# Shaping a Minibinder Against a Prochlorococcus Annexin

A methionine on a short loop between two helices marks the binding site on the target, an annexin from Prochlorococcus. Facing it is a three-helix minibinder of 67 residues. The structures and outcomes here are all computed predictions, with no binding measurements behind them.

Target sequence: MKEMHNENNIMTSSAKKYNHYQNSSNKYSEFDKRKLRGKMNNLFNGSAEDKLKALNLAEELADKSTLPILRRGLKDMDPEIVELSASLIGKFK

Starting binder: PMSKAERKEFLKRIAKVLSKYPLEDIEEFLEVLEEDPGDGMSDEVMKEYIELLKEIRAKKEAEAAAQ

Binder helix 1 lies across the target's Met77, Pro79, Val82 and Glu83. Helix 2 meets target residues including Leu74, Ala86 and Lys93, and helix 3 reaches Leu74 and Lys75. Each step mutates the working design, meaning the best binder so far.

## Around the methionine loop

Is Phe10→Tyr/Gly40→Val worth making in the binder? Not for binding; little change is expected. Phe10, on helix 1, rests against the target's Met77, Pro79 and Val82. Tyrosine gives up Val82 and hydrogen-bonds to the backbone of target Asp76, while Val40 covers Met77, which the loop glycine only grazes. Binder Glu24 also gains a salt bridge to target Lys93. The new contacts bring no net advantage, and neither mutation is kept.

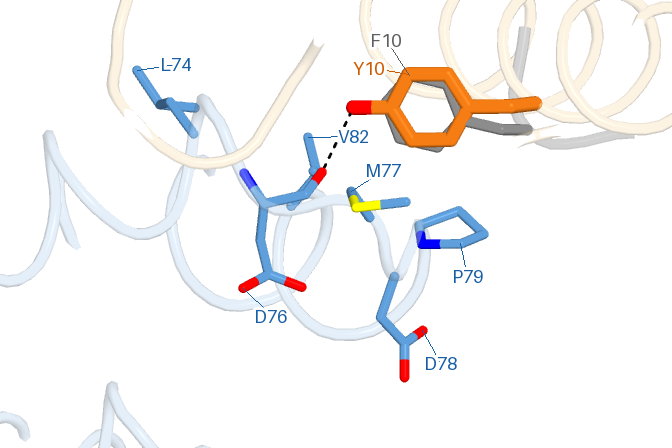
Phe10→Tyr, with the old side chain gray, the new one orange and target residues, including Asp76, Met77, Pro79 and Val82, blue. Here and below, any dashes link polar atoms that lie close in one sampled model; the description keeps to bonds found in a majority of the models.

Would you expect Gly38→Gln to help the binder engage the target? No, predicted engagement is about the same. Gly38 sits in a binder loop and just brushes target Lys75. Glutamine finds no lasting partner on the target, so its polar side chain probably faces water. Glycine stays.

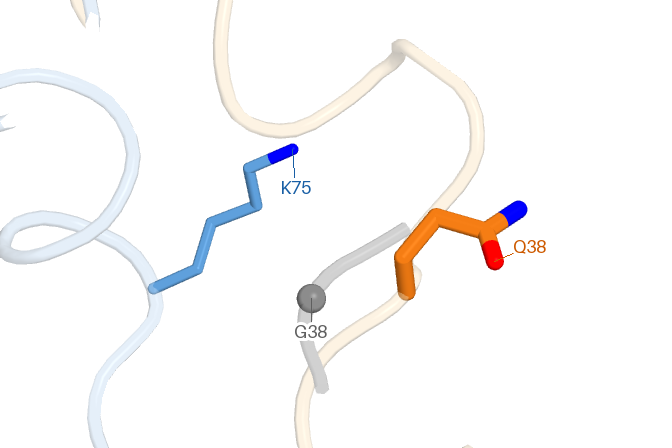
Gly38→Gln near target Lys75.

## The middle of helix 2

True or false: compared with the working design, Phe29→Leu changes binding very little. False; predicted binding deteriorates sharply. Phe29 presses against the target's Leu74 and Ala86, and the smaller leucine may leave that hydrophobic surface poorly covered. This is an inference, since the variant has no reliable bound arrangement to inspect.

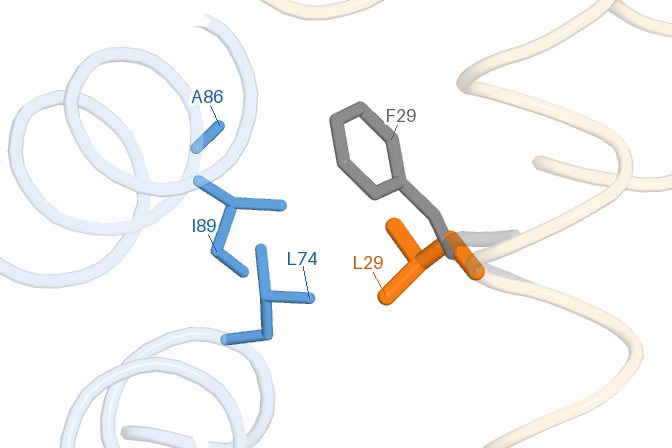
Phe29→Leu, laid onto the earlier design's pose, with target Leu74, Ala86 and Ile89.

Is Phe29→Met worth a try? Probably not; binding is predicted to fall steeply, and again the binder cannot be placed with confidence. Methionine is hydrophobic and longer than leucine, but flexible. The two results suggest that the patch at target Leu74 and Ala86 needs the broad, rigid shape of a ring as well as its hydrophobicity. Phe29 stays.

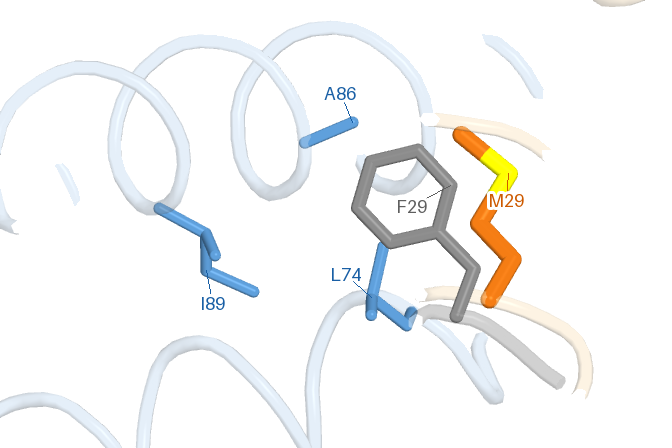
Phe29→Met with target Leu74, Ala86 and Ile89.

## Helix 1 and the loop after it

Should Arg13→Lys help the binder engage the target? No, modelled engagement seems unaffected. Arg13 lies against target Pro79 and forms a salt bridge with target Glu83. Lysine keeps the proline contact but loses the bridge despite its positive charge, which suggests that this pairing contributes little. The mutation is set aside.

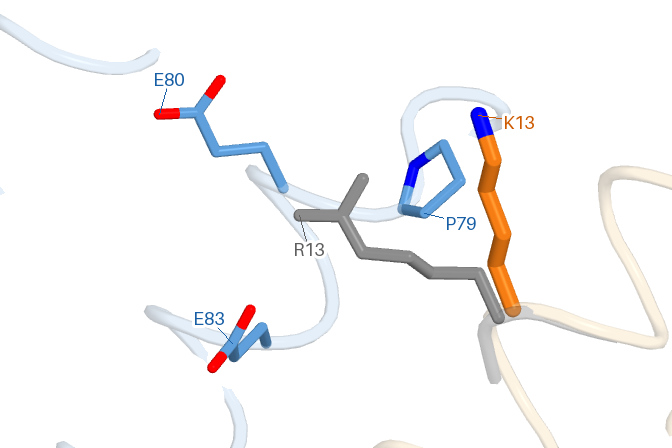
Arg13→Lys with target Pro79, Glu80 and Glu83.

True or false: Ile14→Met leaves binding close to that of the working design. False; computed binding weakens. Both side chains reach from helix 1 to the target's Pro79 and Val82, so the contacts alone do not explain the loss. Branched isoleucine may fit more snugly, with less flexibility to surrender on binding. Ile14 stays.

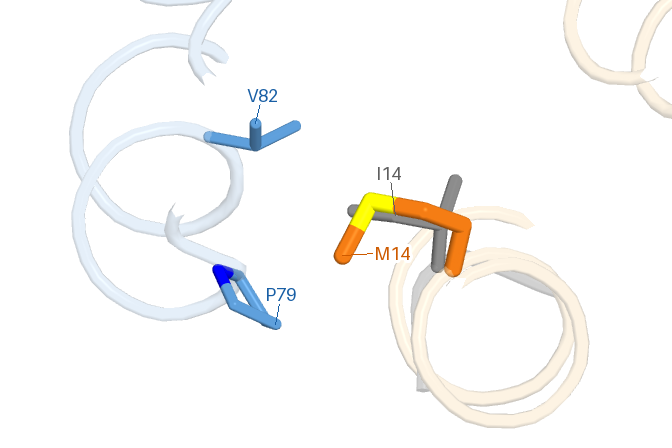
Ile14→Met with target Pro79 and Val82.

Would Tyr21→Asp/Gly38→Leu be worthwhile? Probably not; a large drop in binding is predicted. From the loop after helix 1, Tyr21 covers the target's Ala86 and Ser87 and hydrogen-bonds to the Ser87 backbone, whereas Gly38 hardly meets target Lys75. The variant yields no dependable pose. Replacing a ring with a short, charged group beside alanine could be costly, but leucine could also disturb the glycine's loop. The effects cannot be separated, and both mutations are dropped.

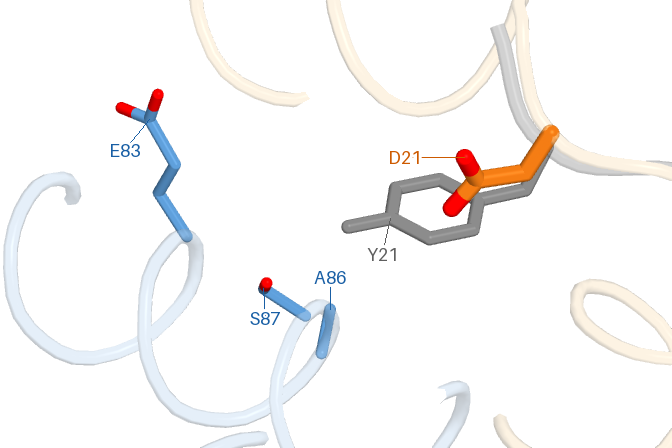
Tyr21→Asp, laid onto the earlier design's pose, with target Glu83, Ala86 and Ser87.

Would you expect Arg13→Val to improve engagement? No, the prediction scarcely moves. Valine still touches target Pro79 but cannot form arginine's bridge to Glu83. Elsewhere, target Lys93 switches its salt bridge from binder Glu28 to Glu24. As with lysine, nonpolar contact with the proline appears sufficient at position 13. The working design keeps arginine.

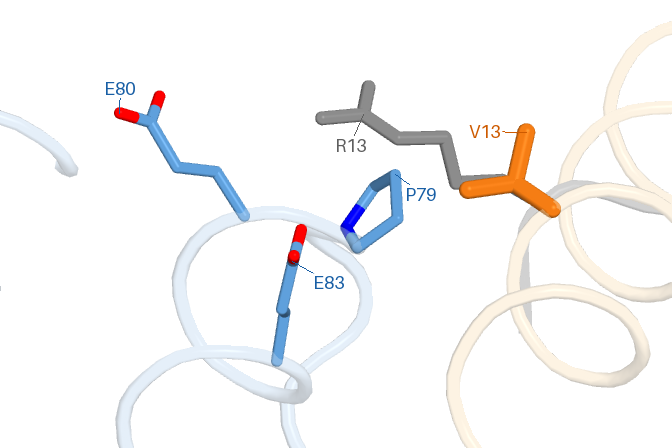
Arg13→Val with target Pro79, Glu80 and Glu83.

True or false: Tyr21→His makes very little difference to binding. False; predicted binding improves, and His21 enters the working design. Histidine keeps the contact with target Ala86 but loses both the packing and the hydrogen bond at Ser87. Meanwhile binder Val45, on helix 3, comes against target Met77. A smaller ring may let the binder settle differently, although the local contacts offer no clear reason for the gain.

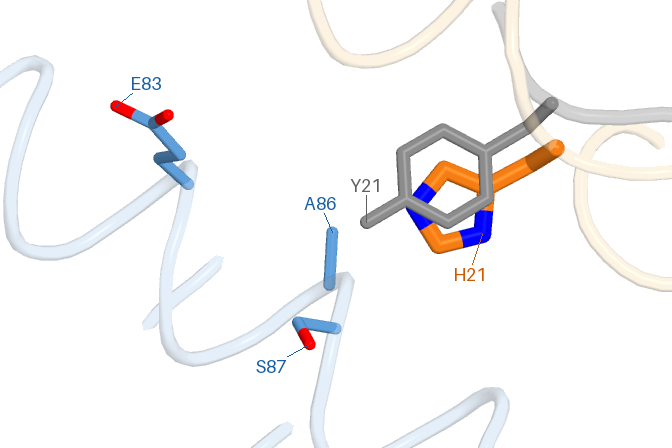
Tyr21→His with target Glu83, Ala86 and Ser87.

## The charged edges

Is Glu24→Gly worth adding? Not for binding; no real change is expected. In the working design, Glu24 lies along target Lys93 near the start of helix 2 and forms a salt bridge with it. Glycine leaves only a glancing contact, while binder Leu33 picks up target Lys75. The bridge seems dispensable, but glycine offers no gain and is not kept.

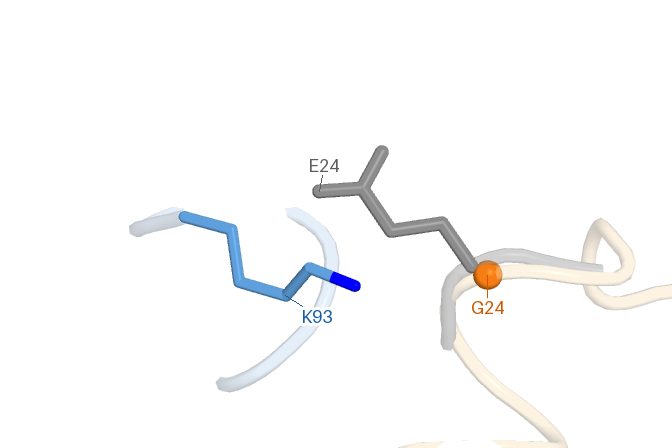
Glu24→Gly near target Lys93.

Do you expect Glu24→Asp to help the binder engage the target? Yes, it is predicted to help, and Asp24 is carried forward. The shorter acid loses glutamate's salt bridge and scarcely reaches target Lys93, and binder Glu28 loses its bridge to that lysine too. These contacts do not explain the improvement. One possibility is that aspartate suits the first turn of the helix, where it is common in natural proteins.

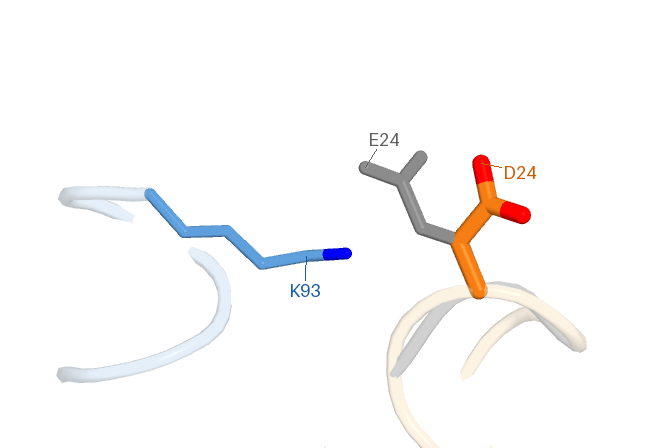
Glu24→Asp near target Lys93.

True or false: with His21 and Asp24 in the working design, Arg13→Lys changes binding very little. True, according to the prediction. Lysine again holds target Pro79 and lets go of Glu83. Target Lys93 gains a backbone hydrogen bond from binder Asp24 and a salt bridge from Glu28, while target Lys75 trades binder Val32 for Met46. Position 13 looks tolerant in this setting too, and arginine remains.

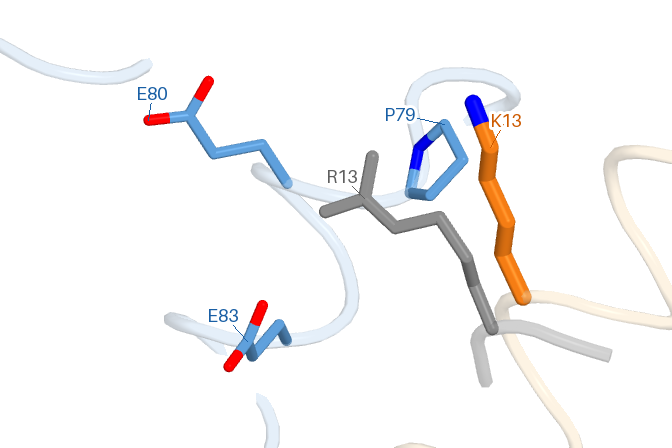
Arg13→Lys beside target Pro79, Glu80 and Glu83.

## Over the target's Leu74 and Pro79

Is Tyr49→Phe worth making? Not for binding, which is expected to stay level. Tyr49, on helix 3, hydrogen-bonds to the backbone of target Leu74. Phenylalanine lacks the hydroxyl and leans on target Val82 instead. Binder Glu28 and Met46 gain packing against target Lys93 and Lys75, respectively, while binder Val32 leaves Lys75 and Met41 leaves target Met77. Gains and losses may simply balance. Tyrosine is retained.

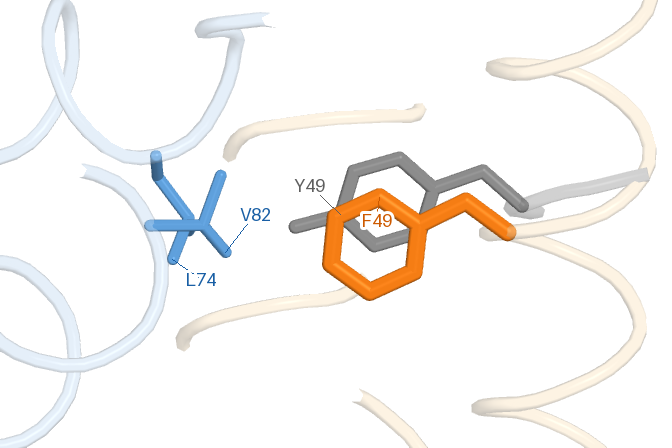
Tyr49→Phe with target Leu74 and Val82.

Would you expect Val17→Ile/Val32→Ile to aid engagement? Yes, modelled binding strengthens, and both mutations join the working design. On helix 1, Ile17 keeps valine's contact with target Glu83 and extends to Pro79. On helix 2, Ile32 stays on target Arg71 and Leu74 but leaves Lys75. Binder Glu28 moves its salt bridge from target Arg71 to Lys93 and lies against that lysine, which also gains a backbone hydrogen bond from binder Asp24.

Isoleucine adds a carbon and generally suits helices better than valine, so fuller packing or steadier helices could account for the gain. Neither mutation is tested alone, so the credit belongs to the pair.

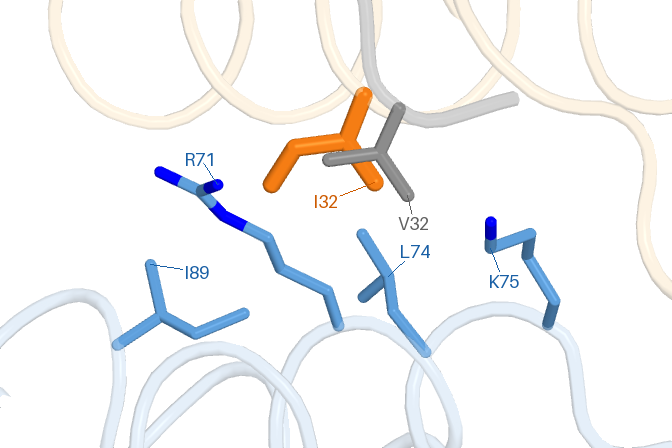
Val32→Ile with target Arg71, Leu74, Lys75 and Ile89.

## The flanks of the interface

True or false: compared with the working design, Ser3→Thr hardly changes binding. True; no appreciable shift is predicted. Position 3 lies in the loop before helix 1, where neither side chain makes steady contact with the target. Binder Met46 slips off target Lys75 without evident cost. Serine stays.

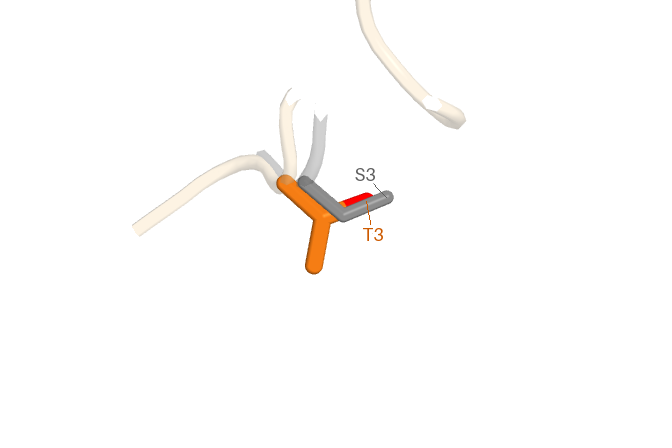
Ser3→Thr, with no target residue close enough to be drawn.

Would Glu28→Gly be worth making? Probably not; binding is predicted to fall. Glu28 rests against target Lys93 and pairs with its charge, while glycine holds no lasting contact. Earlier steps lose this salt bridge without penalty, so charge is unlikely to be the whole explanation. Glycine also removes the packing and may loosen helix 2, more so here in its middle than at position 24. Glu28 is retained.

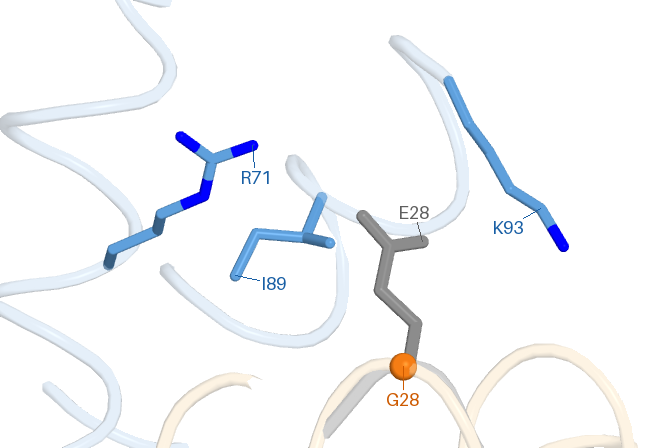
Glu28→Gly with target Arg71, Ile89 and Lys93.

## The whole interface

The best design overall carries Val17→Ile/Tyr21→His/Glu24→Asp/Val32→Ile. It is predicted to bind far better than the starting binder, and its interface is modelled with confidence.

Final binder: PMSKAERKEFLKRIAKILSKHPLDDIEEFLEILEEDPGDGMSDEVMKEYIELLKEIRAKKEAEAAAQ

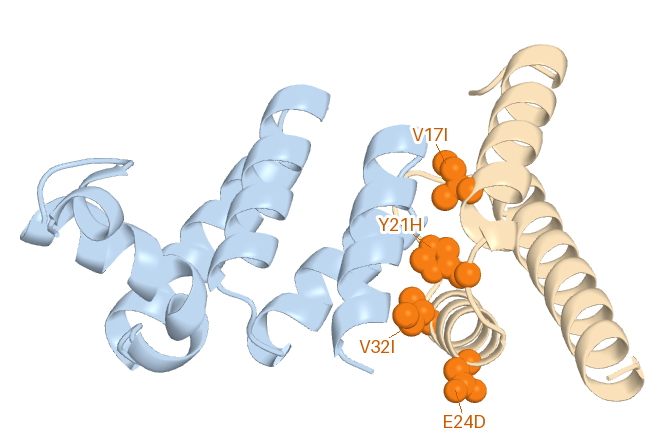
The final complex, with the target pale blue, the binder pale orange and side chains that differ from the start as orange spheres.

Against this target, the predictions favor a well-fitted hydrophobic center: an aromatic Phe29 on the target's Leu74, Ala86 and Ile89, and a branched Ile14 on its Pro79 and Val82. Around that center they favor isoleucines together at binder positions 17 and 32, histidine at 21 beside target Ala86, and aspartate at 24 with glutamate at 28 near target Lys93. The binder's Met2, Phe10, Met41 and Val45 surround target Met77, and its Asp25 and Asp36 pair with target Lys93 and Lys75, though no step isolates their worth.

Binder positions 3, 13 and 49 tolerate the replacements tried, and an added hydrogen bond or salt bridge does not by itself promise better predicted binding. The changes to avoid are leucine or methionine at 29, methionine at 14, glycine at 28, and the combination of aspartate at 21 with leucine at 38.